Q: The target is an archaeal PadR family transcriptional regulator, or possibly one domain of it: MSKSDILENVIAKDFRKGLLKFFILKMLDRVDMHGYAMMTKIEEVSGWKVSPGSLYPTLFNLSTQGFVKVKIVNMRKMFSLTTKGKNFIEQINSNFETGLNEINRIFNEL

The starting design is a 68-residue minibinder: MKVRLFYDDDGEIEKIEILDDDGNTFPSFSIDELDEDDEYLEFDEYIIIDKNGNEYYKKKPKRIDLPR

Predicted starting complex, target first:
């Protein structure tokens, strides 16, 4: 295993933690989901095994901001986007590349 | 944010349960499930649930850091 591979994994881990809320919004924009389904989907796509301790506080923050709502369906907690959440992920989809470019610019100018 | 902190027999936090503003709960999770890359939780209101199920209410800042 090369040092380059190790550094790449560390950087990716830190970046995806900061982006978890956008991943959640992206998934919920497609379909209402239980928490374990979200963790499973992120793992399937990225190989990142998201912990419940990362997921649920992030979901709570999104709920407090009015982007996500939770309700009990068949004694299980189902998460969905509010109208505000759908509008927000649409803005994120339009601006995601620009945001990443700004982070890259900052990094290169230090 | 408001949480329930479930304590084990050794006096350590075992599980955490987040409560929304309406008192609904998110799924609980083990303290061991906070183990990736320097995660932490901050909250300013919490209910301690001891091993016998007794509840103790606190309204003050608290932070739980992940082990390194």
């Amino acid at each position: 295993m090369s040092k380059s591979d190790i550094l790449e994994n560390v950087i990716a881990k830190d970046f995806r933690k900061g982006l978890l809320k956008f991943f959640i919004l992206k998934m919920l924009d497609r379909v209402d989901m239980h928490g374990y389904a979200m963790m499973t989907k992120i793992e399937e796509v990225s190989g990142w095994k998201v912990s419940p301790g990362s997921l649920y506080p992030t979901l709570f923050n999104l709920s407090t901001q009015g982007f996500v709502k939770v309700k009990i369906v068949n004694m299980r907690k189902m998460f969905s986007l509010t109208t505000k959440g759908k509008n927000f992920i649409e803005q994120i989809n339009s601006n995601f590349e620009t945001g990443l470019n700004e982070i890259n610019r900052i990094f290169n100018e230090l | 944010m408001k949480v329930r902190l479930f304590y084990d027999d050794d006096g350590e936090i075992e599980k955490i349960e987040i409560l929304d503003d309406d008192g609904n709960t998110f799924p609980s999770f083990s303290i061991d499930e906070l183990d990736e890359d320097d995660e932490y939780l901050e909250f300013d209101e919490y209910i301690i649930i001891d091993k016998n199920g007794n509840e103790y209410y606190k309204k003050k800042p608290k932070r739980i850091d992940l082990p390194r």

How does it sit on the target?

A: The prediction finds no reliable placement for it. Every structure and every effect on binding discussed here comes from computation, not experiment.

Q: Binder T25 lies in a loop, with no established contacts. Would T25→I be expected to raise or lower binding relative to the start?

A: Lower it, most likely. The variant has no dependable pose either, so contacts cannot explain the drop.

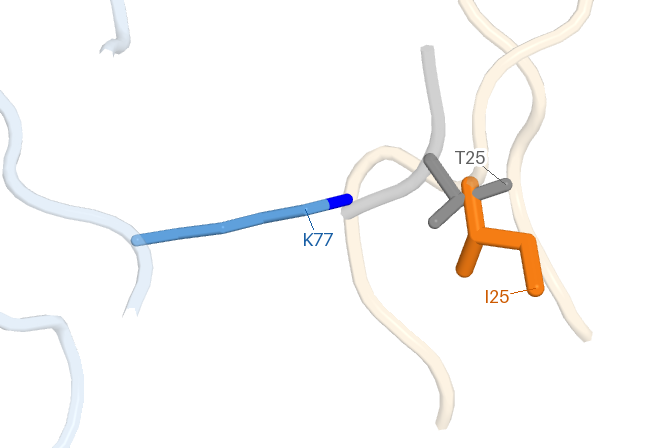
T25→I near target K77, with the old side chain gray, the new one orange and target residues blue. Each close-up shows one of several predicted models, with close polar atoms joined by dashes; the text goes by what most predictions agree on, which may be fewer bonds.

Q: Binder N52 is another loop residue with no known partner. Does the N52→D variant lose predicted affinity?

A: Yes, it does. The mutation adds a negative charge, but with the placement still uncertain, its role is unclear.

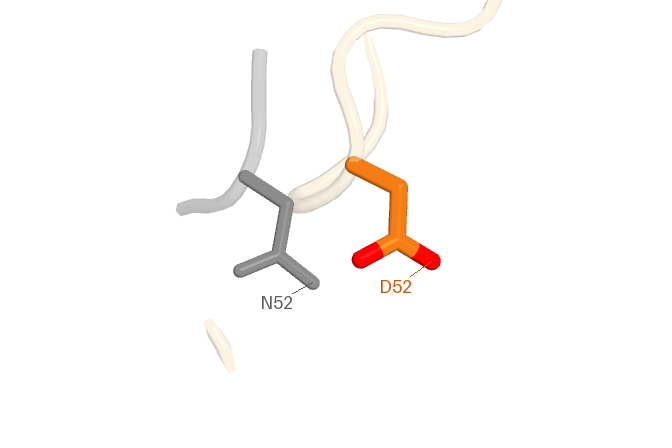
N52→D, with no target residue close enough to draw.

Q: M1, at the binder's N-terminus, also has no settled contacts. Is M1→H predicted to outperform the start?

A: No, it underperforms. This variant also lacks a credible pose to interpret, and the start remains the running best.

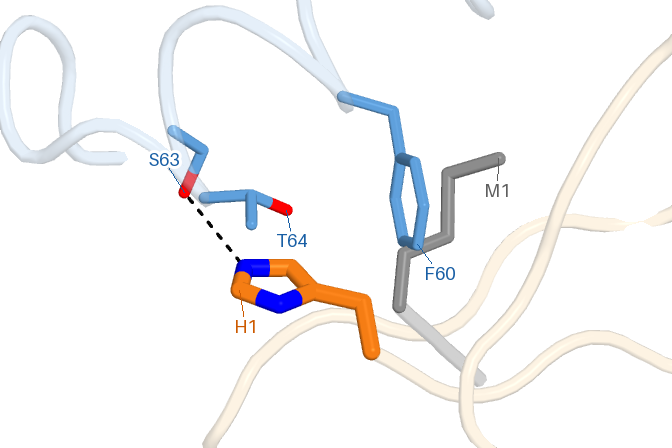
M1→H near target F60, S63 and T64, with the old binder laid onto the new pose.

Q: P27 sits in the binder's third strand, with no defined partner. How does P27→A affect modelled recognition of the target?

A: Recognition improves, and this becomes the running best. A pose now emerges, with A27 resting against Y56 in a target helix. Proline lacks a backbone NH and fits strands poorly, so alanine may regularise the strand while staying small enough to lie beside the ring.

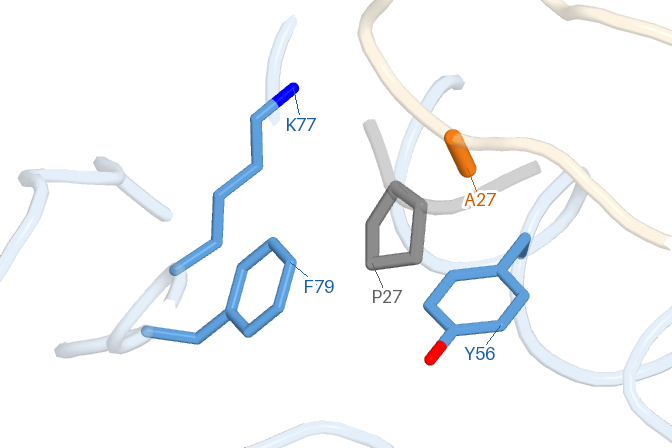
P27→A with target Y56, K77 and F79.

Q: I18, in the binder's second strand, lies against target Y56, P57 and F60. Is I18→T tolerated without loss of predicted affinity?

A: No, the loss is large, and the pose becomes unreliable. Threonine keeps the branched shape but is smaller and polar, probably a poor cover for this hydrophobic patch.

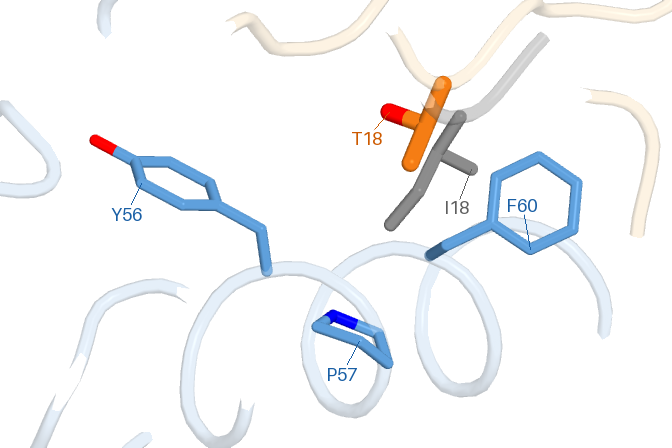
I18→T with target Y56, P57 and F60.

Q: Binder loop residue E33 leans on target P52. Relative to the running best, would E33→W be expected to raise or lower binding?

A: Lower it, most likely. The variant cannot be placed with confidence. Tryptophan can stack on proline, but its bulky, rigid ring may not fit here.

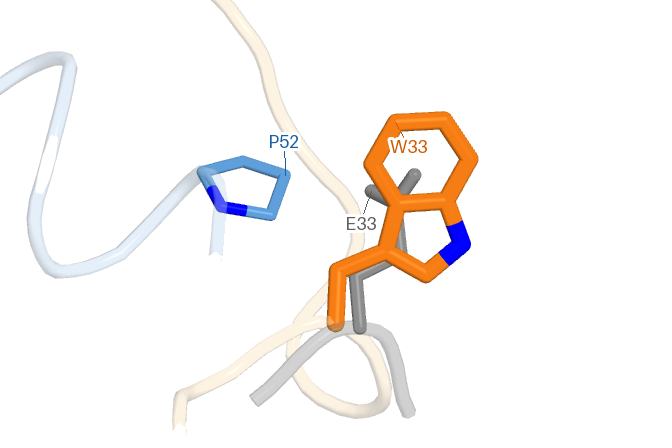
E33→W with target P52.

Q: D35, in the same binder loop, only grazes target K49 and S51. Does D35→N lose predicted affinity?

A: No, it gains affinity and is carried forward. N35 hydrogen-bonds to the backbone of target K49. The likely reason is that an amide can donate a hydrogen bond to a backbone carbonyl, which a charged aspartate cannot.

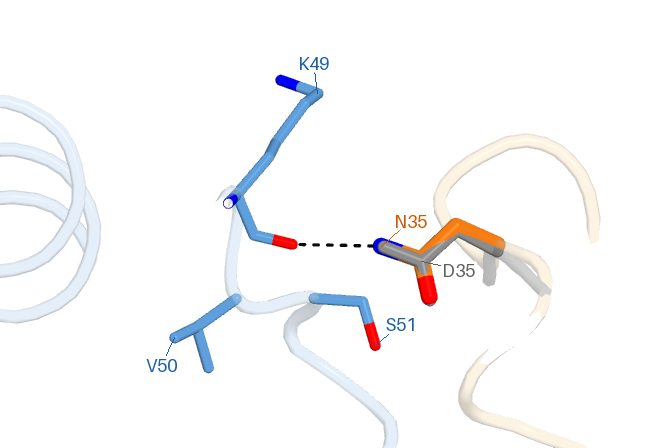
D35→N with target K49, V50 and S51.

Q: Besides that bond from N35, the binder's T25 backbone hydrogen-bonds to target K77, and its F26 nestles against target L59, F60, S63 and F79. Is the combination T25→Y, F26→L and N35→Y predicted to outperform the running best?

A: No, it underperforms badly and has no trustworthy pose. Leucine may underfill the space F26 occupies, and tyrosine is unlikely to reproduce the N35 bond, but the three effects cannot be separated.

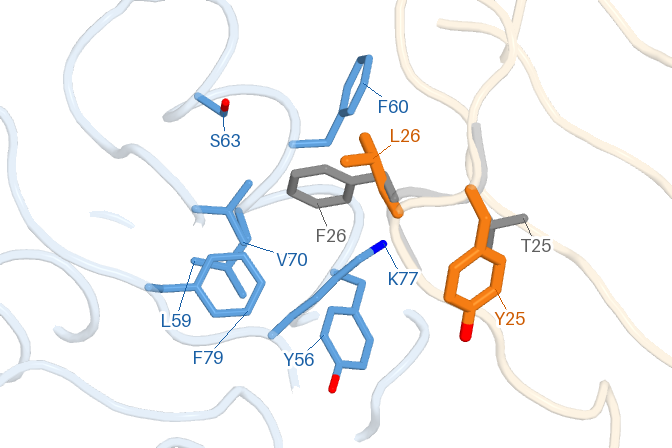
F26→L and T25→Y, laid onto the earlier design's pose, near target Y56, L59, F60, S63, K77 and F79.

Q: Binder M1 now rests on target P57 and F60. What does M1→I do to modelled recognition?

A: Recognition suffers. I1 touches the same residues, while contact with target G53 passes from binder D38 to L41. Flexible methionine may mould to the surface better than branched isoleucine, though the contacts do not settle this.

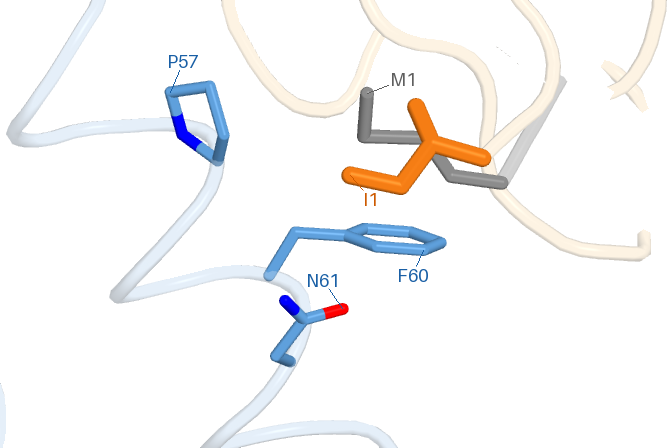
M1→I with target P57, F60 and N61.

Q: F43, in the binder's fourth strand, makes no consistent contact with the target. Is F43→V tolerated without loss of predicted affinity?

A: Yes, and affinity even improves, making this the running best. V43 has no regular partner either, so contacts do not explain the gain. Valine suits strands and might help the binder's own fold.

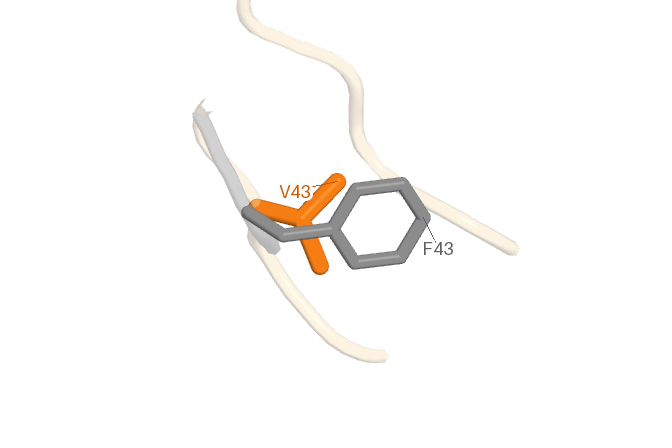
F43→V, with no target residue close enough to draw.

Q: Binder D9, in a loop, and K62, in a strand, have no lasting target contacts, while T25 has its backbone bond to target K77. Would D9→E, T25→I and K62→A together be expected to raise or lower binding?

A: Raise it, most likely, and all three are kept. I25 preserves the backbone bond, and E9 and A62 form no persistent contacts, so the cause is unclear. T25→I alone fares worse in the starting design, but that different background cannot tell us its share here.

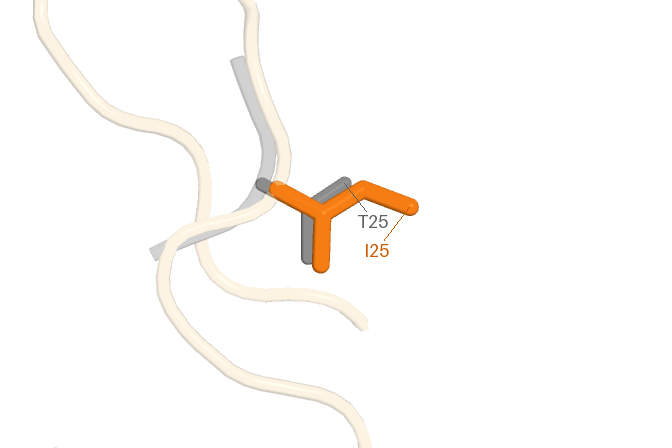
T25→I, with no target residue close enough to draw.

Q: Binder A27 lies against target Y56. Does A27→I lose predicted affinity?

A: Yes, a great deal. I27 touches both Y56 and K77 of the target, but a hydrogen bond from binder E33 to target Y36 disappears. The larger side chain may wedge the binder out of position, so an added contact need not mean a better fit.

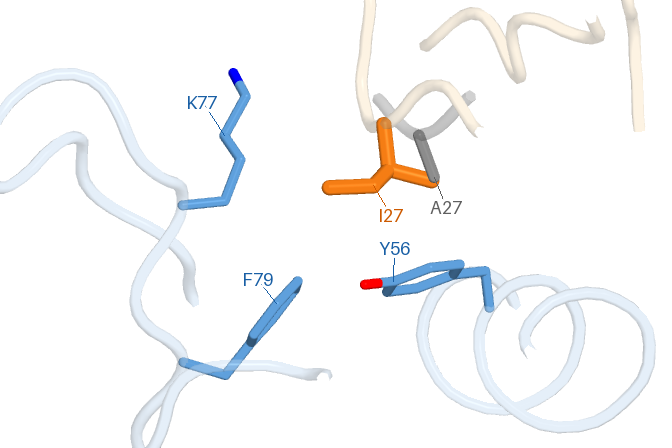
A27→I with target Y56, K77 and F79.

Q: Binder A27 touches target Y56, E33 bonds to target Y36 and leans on P52, and N35 bonds to the target's K49 backbone. Is the variant with A27→G, E33→D and N35→D predicted to outperform the running best?

A: No, it underperforms by a wide margin. G27 scarcely reaches Y56, D33 keeps P52 but loses Y36, and D35 rests on target S51 without the K49 bond.

Elsewhere, binder F29 shifts from target Y56 to P57, and binder D37 gives up its bond to target W48. Target K17 gains a hydrogen bond with the D37 backbone and a salt bridge with binder D38, which apparently do not compensate. No single mutation can be blamed from this variant.

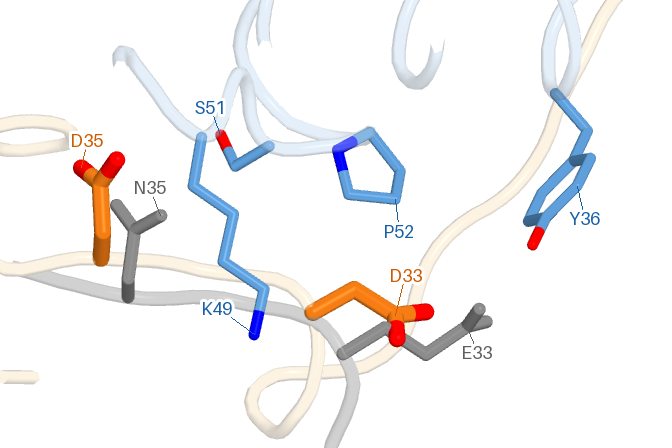
E33→D and N35→D with target Y36, K49, S51 and P52.

Q: Binder F26 covers target L59, F60 and F79, and its strand neighbour F29 covers target P52, G53 and Y56. Binder D37 touches target K17 and bonds to W48. How do F26→L, F29→L and D37→S together affect modelled recognition?

A: Recognition suffers severely, and no firm pose remains. Shrinking two aromatic rings and removing a carboxylate plausibly weakens both packing and polar anchoring. F26→L appears in both triple variants that lose the pose, but never alone, so it is only a suspect.

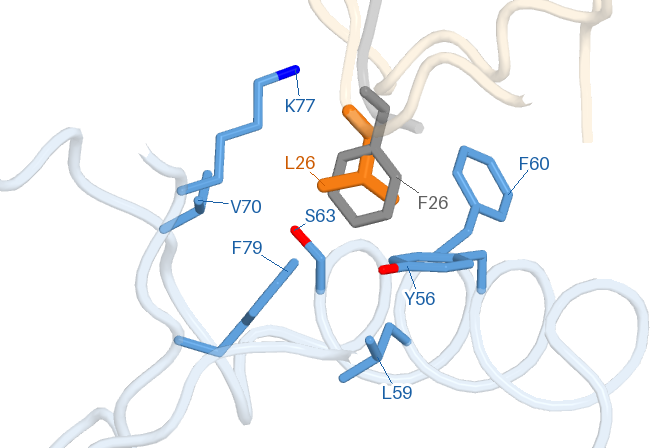
F26→L with target Y56, L59, F60, S63, V70, K77 and F79.

Q: Binder N35 holds its bond to the backbone of target K49. Is N35→D by itself tolerated without loss of predicted affinity?

A: No, affinity falls sharply. D35 merely brushes target K49 and S51, and binder D37 loses its bond to target W48. Together with the earlier gain from D35→N, this suggests that the amide steadies the whole loop against the target.

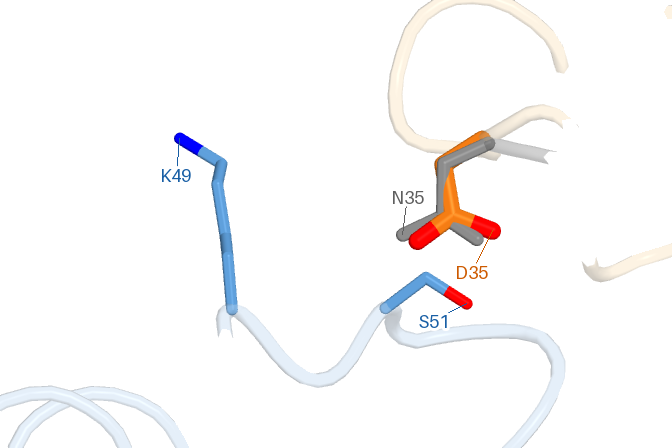
N35→D with target K49 and S51.

Q: Binder loop residue L34 makes only glancing contact with target S51 and G53. Relative to the running best, would L34→R be expected to raise or lower binding?

A: Lower it, most likely. R34 finds no stable partner. Binder E39 gains hydrogen bonds to target S51 and S54, but binder E33 loses target Y36 and P52, and D37 loses its W48 bond. Leucine may help by positioning its neighbours.

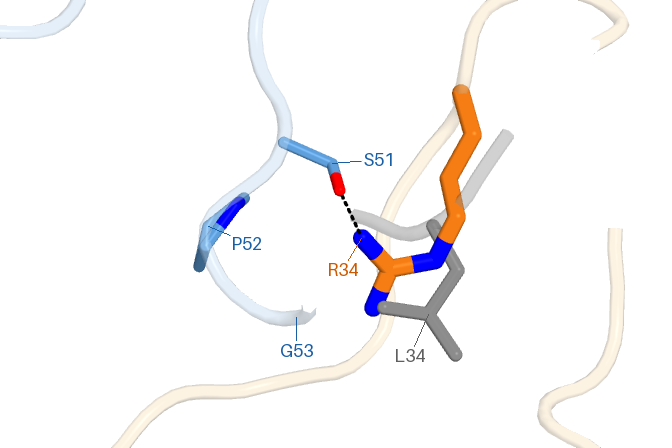
L34→R with target S51, P52 and G53.

Q: Which design is best overall?

A: The one carrying D9→E, T25→I, P27→A, D35→N, F43→V and K62→A. It is predicted to bind far better than the start, with a confidently modelled interface.

Its sequence is: MKVRLFYDEDGEIEKIEILDDDGNIFASFSIDELNEDDEYLEVDEYIIIDKNGNEYYKKKPARIDLPR

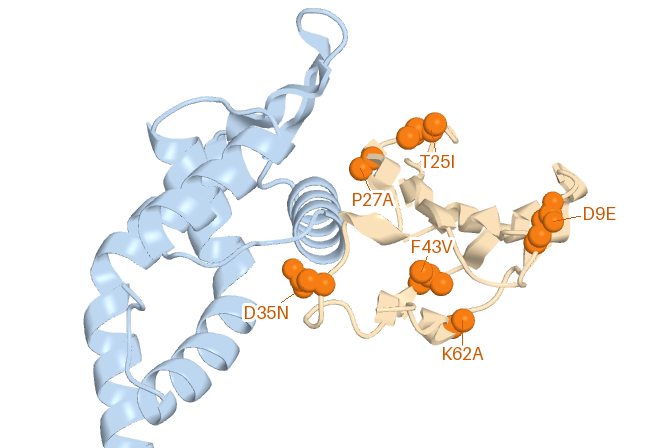
The final complex, with the target pale blue, the binder pale orange and side chains that differ from the start as orange spheres.

Q: What does this target want from a binder?

A: The predictions favor hydrophobic cover over the target's helical surface from P52 to F60, extending to F79. Binder M1, I18, F26, F29 and L41 supply it. Methionine is preferred to isoleucine at 1, and isoleucine to threonine at 18. The phenylalanines look worth keeping, although neither is tested alone. Position 27 favors a small alanine against target Y56, and the backbone at 25 bonds to target K77.

Beside that patch, the predictions favor a polar binder loop. E33 bonds to target Y36, N35 to the K49 backbone, D37 to W48, and D38 to S51 and S54. The neutral amide at 35 has the clearest support.

They disfavor proline or isoleucine at 27, a polar residue at 18, tryptophan at 33, arginine at 34 and aspartate at 35, along with changes that win new contacts at the cost of the loop's existing hydrogen bonds.